# Designing a nanobody against a TIGR01244 family phosphatase

A phenylalanine on a surface loop is the landmark of this site on the target, a TIGR01244 family phosphatase from Betaproteobacteria. The site also includes a glycine-rich loop, a pair of strand residues, and a loop that runs into an arginine-bearing helix.

Target sequence: MNFPHRWLTEKLAIAGQITPNELAEIEQAGIKSVICNRPDGEGGHQQPTAEELRAAAAALNIQFAYLPISPFGGTPAQAIQLGNLMESMPAPMLVFCASGGRSMGLIGLASQLGHKLPT

Starting nanobody: EVQLVESGGGLVQPGRSLTLSCAASGFTVSDYTMGWYRQAPGKQRELVAAINGDGTYYADSVKGRFTISRDNAKNSIYLQMNSLRPEDTALYYCAAANDSPFRTSVYWGQGTQVTVSS

Nothing here is measured in a lab: the structures are predicted, and each effect is judged from a computed assessment of the interface. Residues are numbered sequentially along each chain, not by an antibody scheme.

At the start, binder residues T33, Y37, L47, A95, A97 and V106 surround target F72, and binder Y37 hydrogen-bonds to target S70. Each variant is made from the current lead, the best design so far.

## The CDR3 loop

Problem: What does the swap F102→E do in the binder's CDR3?

Solution: Predicted binding is greatly reduced, and the starting design stays. Binder F102 rests against target P4, H5, R6 and I14, and its backbone hydrogen-bonds to that of target S99. With glutamate, the nanobody cannot be placed reliably. A possible attraction to target R6 apparently cannot replace the broad nonpolar face of a ring.

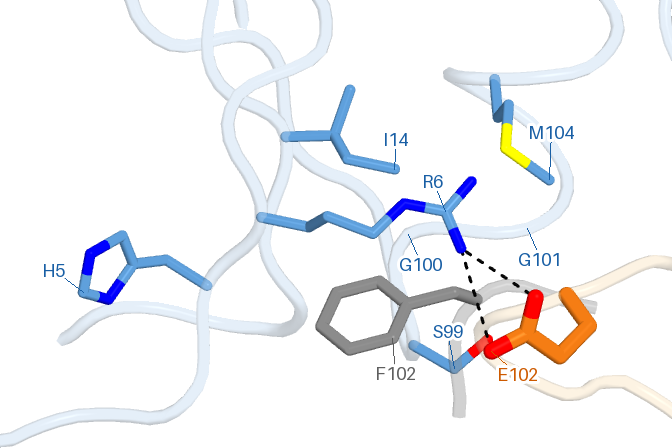
Binder swap F102→E, with the old side chain gray, the new one orange, and target residues including H5, R6, I14 and S99 blue. Here and below, any dashes link polar atoms that lie close in one sampled model; only those that persist from model to model count as bonds in the text.

Problem: How does the binder fare with S100→R, in the same loop?

Solution: Predicted binding is essentially unchanged, and the swap is not kept. Serine and arginine both hydrogen-bond to target S99 through the binder's backbone. Such a bond needs no particular side chain, which probably explains the tolerance.

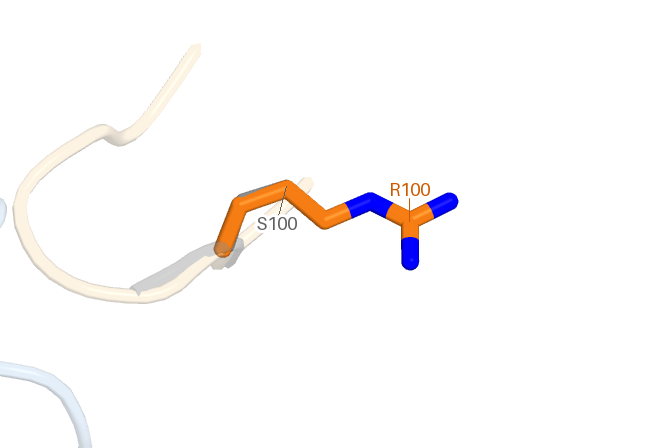
Binder swap S100→R, with no target residue near enough to be drawn.

Problem: What if the binder takes M34→F in CDR1 together with S100→Y and F102→Q?

Solution: The set is predicted to be very harmful and is dropped. In the current lead, binder M34 grazes target F72, binder S100 bonds to target S99, and binder F102 covers the patch around target R6 and I14. The variant has no dependable pose. Losing the ring at binder position 102 is a plausible cause, but the swaps cannot be separated.

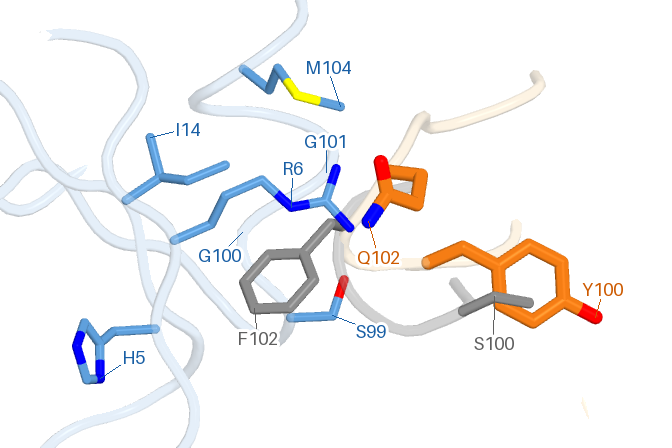
Binder swaps F102→Q and S100→Y, laid onto the earlier design's pose near target H5, R6, I14 and S99.

## CDR2 and the pocket around target F72

Problem: What follows from G55→K in the binder's CDR2?

Solution: It is predicted to weaken binding sharply, so glycine stays. Binder G55 only brushes target G41, E42 and G44, and with lysine no convincing complex emerges. Lysine might be expected to pair with target E42, so these contacts do not explain the loss.

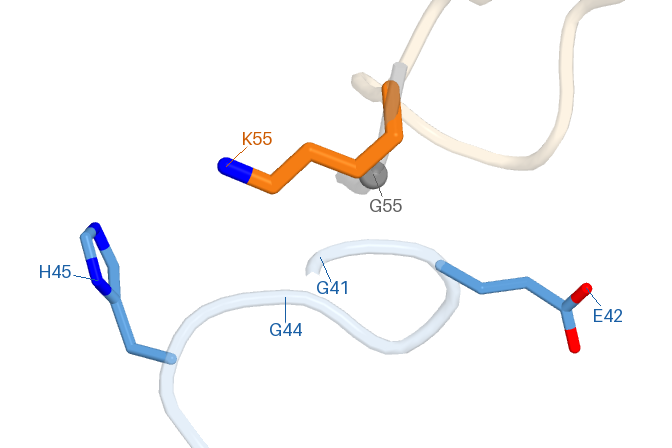
Binder swap G55→K beside target G41, E42, G44 and H45.

Problem: How do the binder swaps G35→R, D99→G and R103→I work together?

Solution: Predicted binding is much reduced, and none is kept. Beforehand, binder G35 lightly touches target F72, binder D99 hydrogen-bonds to target S99, and binder R103 skims target S99 and G101. Afterward the pose is uncertain. Arginine could crowd the phenylalanine pocket, and glycine removes a bonding side chain, but neither effect is isolated.

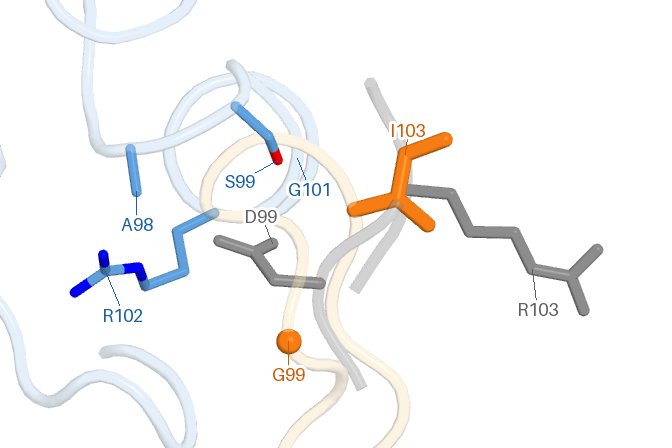
Binder swaps D99→G and R103→I, overlaid on the earlier design's pose with target A98, S99, G101 and R102.

Problem: What about combining G35→V, A97→F and F102→H in the binder?

Solution: This variant is predicted to weaken binding severely and is discarded. Binder G35 and A97 are small residues next to target F72, while binder F102 lies on target R6 and I14. No reliable arrangement is found for their replacements. Added bulk may take the space that target F72 needs, and histidine may be too polar for the strand patch.

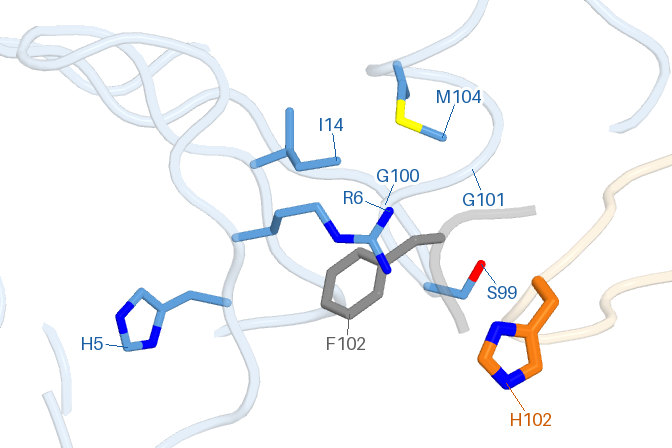
Binder swap F102→H, laid onto the earlier design's pose among target H5, R6, I14 and M104.

## CDR3 beside target R102

Problem: What does T104→E do in the binder's CDR3?

Solution: It is predicted to be very harmful, and the current lead stands. Binder T104 leans on target R102 and hydrogen-bonds to its backbone, whereas the glutamate variant has no trustworthy placement. A charged group may be costly to bury here, even with an arginine close by.

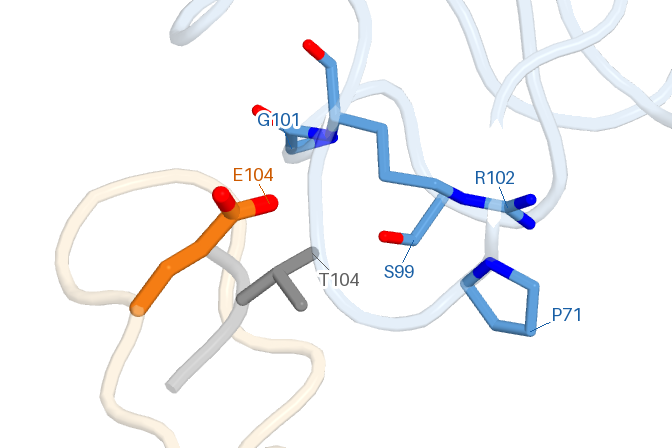
Binder swap T104→E near target P71, S99, G101 and R102.

Problem: And what does D99→E do in that same binder loop?

Solution: Predicted binding is improved, and this variant becomes the current lead. Binder D99 hydrogen-bonds to target S99, while E99 instead forms a salt bridge with target R102. The extra methylene probably gives the carboxylate the reach it needs. It also comes near the like-charged target E42, a cost the bridge seems to outweigh.

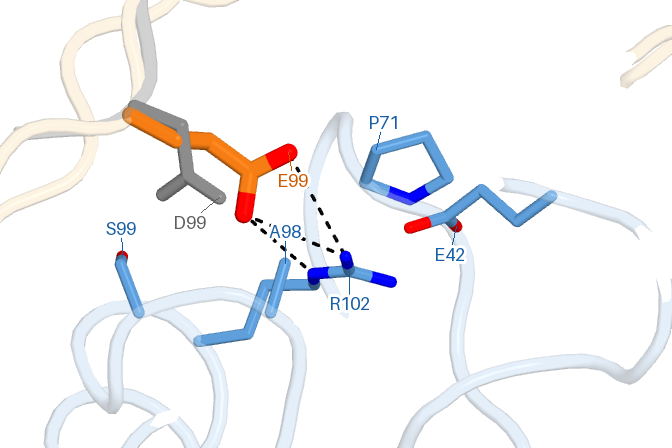
Binder swap D99→E with target E42, A98, S99 and R102.

Problem: What happens with binder Y57→N in CDR2, plus R103→G and T104→L in CDR3?

Solution: Together they are predicted to strengthen binding, and all three enter the current lead. Binder position 57 has no steady target contact before or after. At binder 103, light contact shifts from target S99 and G101 to G101 and M104. Binder 104 trades its hydrogen bond with the backbone of target R102 for nonpolar packing against target F72.

The neighbours adjust too. Binder E99 gains bonds to the backbone of target A98 and S99 and leaves target E42. Binder S100 loses its bond to target S99, and binder F102 loses target P4. The loop may sit better overall, but no single swap can claim the gain.

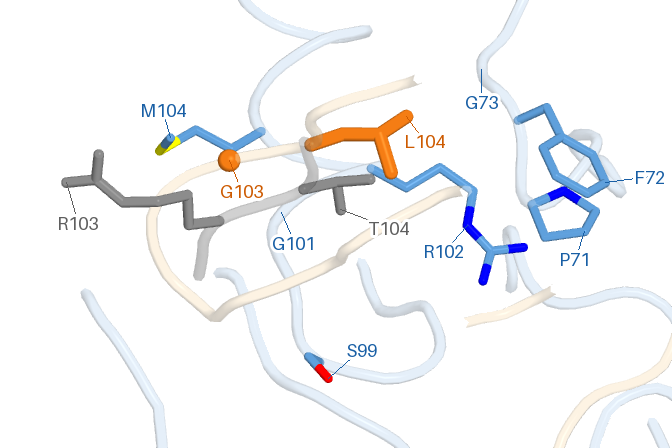
Binder swaps T104→L and R103→G with target F72, G101, R102 and M104.

Problem: How does the current lead respond to L104→D?

Solution: Predicted binding is greatly reduced, so leucine remains. Binder L104 lies against target F72, and the aspartate variant finds no clear pose. Both acidic residues have now fared badly as single swaps here, suggesting that negative charge suits this partly nonpolar spot poorly.

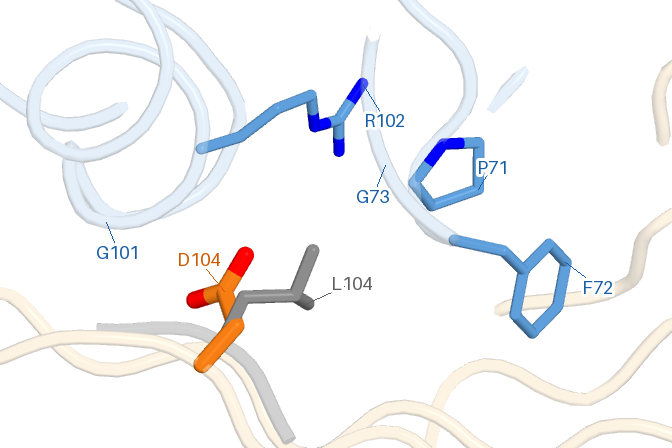
Binder swap L104→D beside target P71, F72, G73 and R102.

## Across the CDR loops

Problem: What comes of the binder swaps G55→R, S100→D and G103→N?

Solution: They are predicted to be highly harmful and are left behind. In the current lead, binder G55 skims target G41 through G44, binder S100 shares a backbone hydrogen bond with target G101, and binder G103 brushes target G101 and M104. The variant cannot be positioned with confidence. Its arginine echoes the earlier lysine at binder 55, though either CDR3 swap could also contribute.

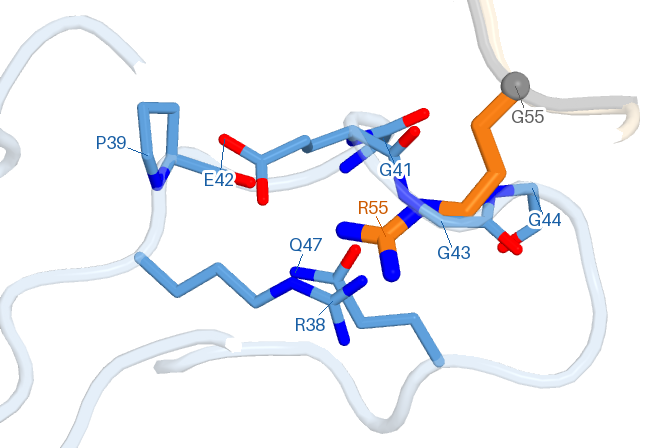
Binder swap G55→R, laid onto the earlier design's pose near target R38, G41, E42, G43 and G44.

Problem: What if the binder carries T33→V, P101→G and V106→F?

Solution: The combination is predicted to weaken binding greatly and is not adopted. Binder T33 contacts target P71 and F72, binder V106 also meets F72, and the backbone of binder P101 bonds to target R6. The new contacts cannot be modelled reliably. Glycine may loosen CDR3, or the other swaps may distort the pocket around target F72.

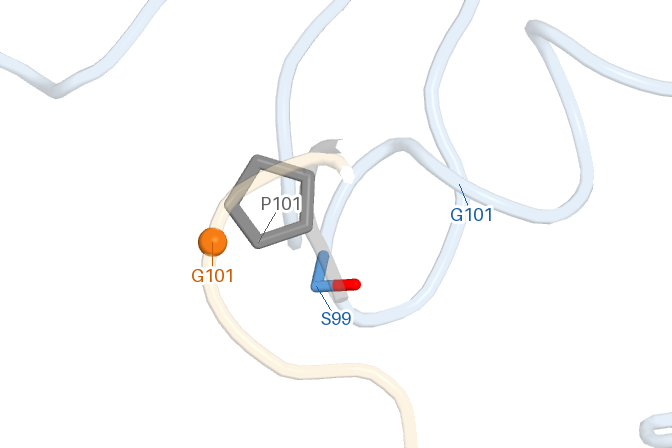
Binder swap P101→G with target S99 and G101.

Problem: Where do M34→S, A50→M and E99→Q leave the binder?

Solution: Predicted binding is sharply reduced, and the current lead holds. Binder M34 and A50 only graze target F72. Binder E99, however, bonds to the backbone of target A98, S99 and G100 and pairs with target R102. The variant lacks a credible pose. Neutral glutamine cannot keep the salt bridge, a likely cost that is not separable from the other swaps.

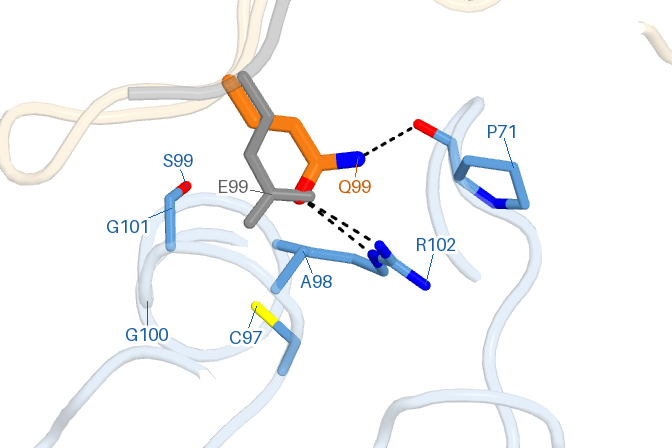
Binder swap E99→Q with target A98, S99, G100, G101 and R102.

## The CDR3 tip and the CDR2 edge

Problem: What is the effect of S100→N in the binder?

Solution: It is predicted to be harmless, but brings no clear gain, so serine stays. Asparagine keeps the backbone-to-backbone bond with target G101, while binder L104 loses its packing against target F72. As with arginine earlier, the backbone seems to matter more than the side chain at binder 100.

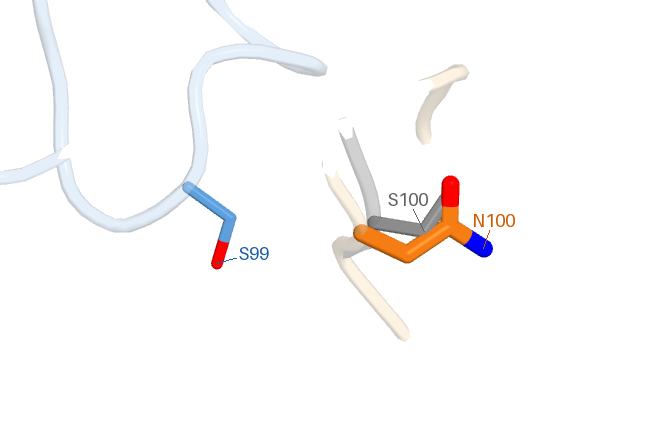
Binder swap S100→N next to target S99.

Problem: How does the binder do with N52→R in CDR2, along with P101→I and F102→Y?

Solution: Predicted binding is about unchanged, and the swaps are not carried forward. Binder I101 keeps proline's backbone bond to target R6, adds one to target S99, and packs against target H5, R6, I14 and A15. Binder Y102 rests on target R6 as phenylalanine does. Where binder N52 brushes target R38 and E42, arginine puts a like charge near R38.

Elsewhere, binder E99 exchanges a bond to the backbone of target A98 for one to target G101, and binder L104 slips off target F72. Gains and losses may cancel.

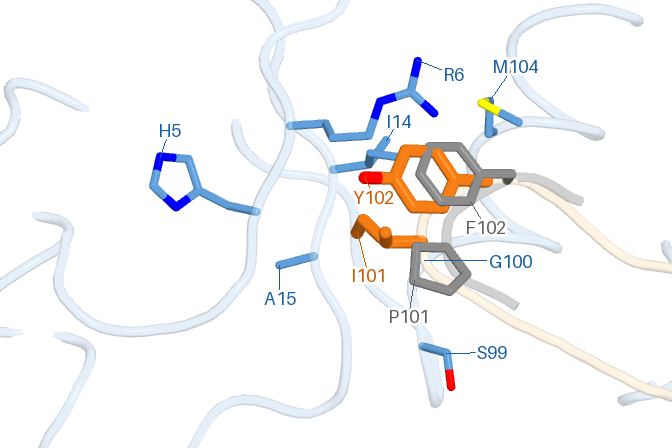
Binder swaps P101→I and F102→Y with target H5, R6, I14, A15 and S99.

Problem: What does G55→L do in the binder's CDR2?

Solution: It is predicted to be helpful and joins the current lead. Glycine only skims the target's glycine-rich loop, whereas leucine packs against target G43 and G44. Binder L104 meanwhile loses its packing against target F72. Glycines leave their backbone exposed, plausibly offering a surface for a nonpolar side chain. The earlier loss with lysine therefore seems to reflect charge or shape more than simple bulk.

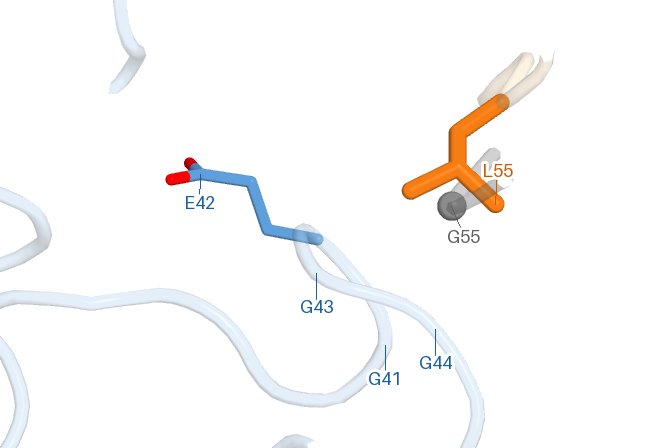
Binder swap G55→L beside target G41, E42, G43 and G44.

Problem: What does the binder swap F102→Y do by itself?

Solution: Predicted binding is effectively unchanged, and phenylalanine is retained. Either ring lies against target R6. The aromatic face appears to be what counts, with the added hydroxyl making little difference.

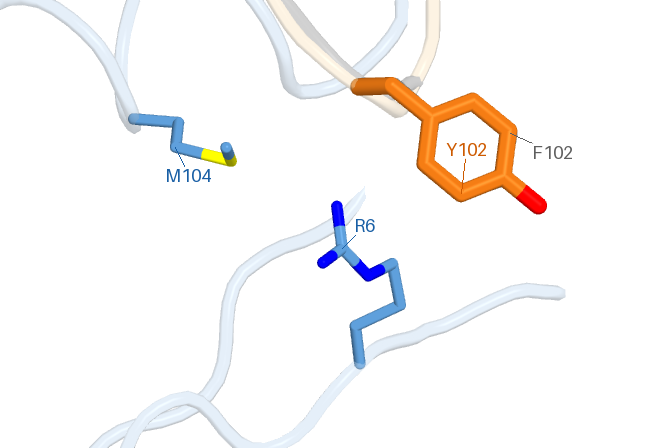
Binder swap F102→Y with target R6 and M104.

## The whole interface

The best design overall carries G55→L, Y57→N, D99→E, R103→G and T104→L. Its predicted binding is greatly improved over the start, although confidence in the modelled interface is only moderate.

Final nanobody: EVQLVESGGGLVQPGRSLTLSCAASGFTVSDYTMGWYRQAPGKQRELVAAINGDLTNYADSVKGRFTISRDNAKNSIYLQMNSLRPEDTALYYCAAANESPFGLSVYWGQGTQVTVSS

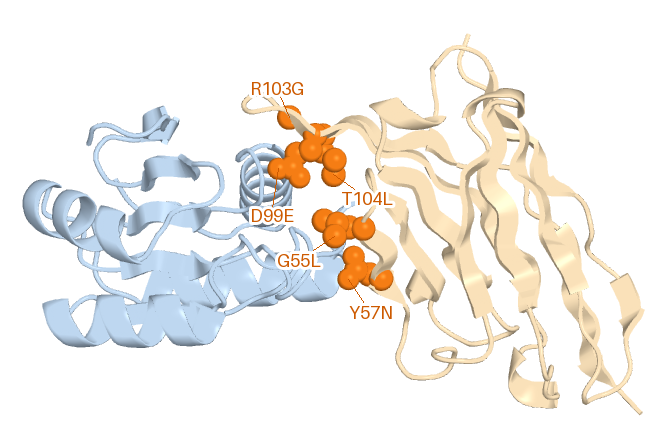
The final complex, with the target pale blue, the binder pale orange, and side chains that differ from the start as orange spheres.

## What this target wants from a binder

The predictions favor a pocket for target F72 built from binder T33, Y37, L47, A95, A97 and V106, with Y37 also bonding to target S70. Variants that add bulk in or beside it fare badly, though always with other swaps present.

In CDR3, they favor glutamate at binder 99, reaching target R102 and the backbone of target S99 and G100, and phenylalanine or tyrosine at binder 102, against target R6. Binder 104 does best uncharged, and its leucine ends up against target R102. That leucine, binder G103 and binder N57 are supported only as a group. Binder 100 bonds through its backbone and accepts serine, arginine or asparagine. In CDR2, leucine is favored at binder 55, against target G43 and G44.

The predictions argue against acidic residues at binder 102 or 104, and against lysine, and perhaps arginine, at binder 55. An opposite charge nearby on the target is not enough to make a charged swap favorable.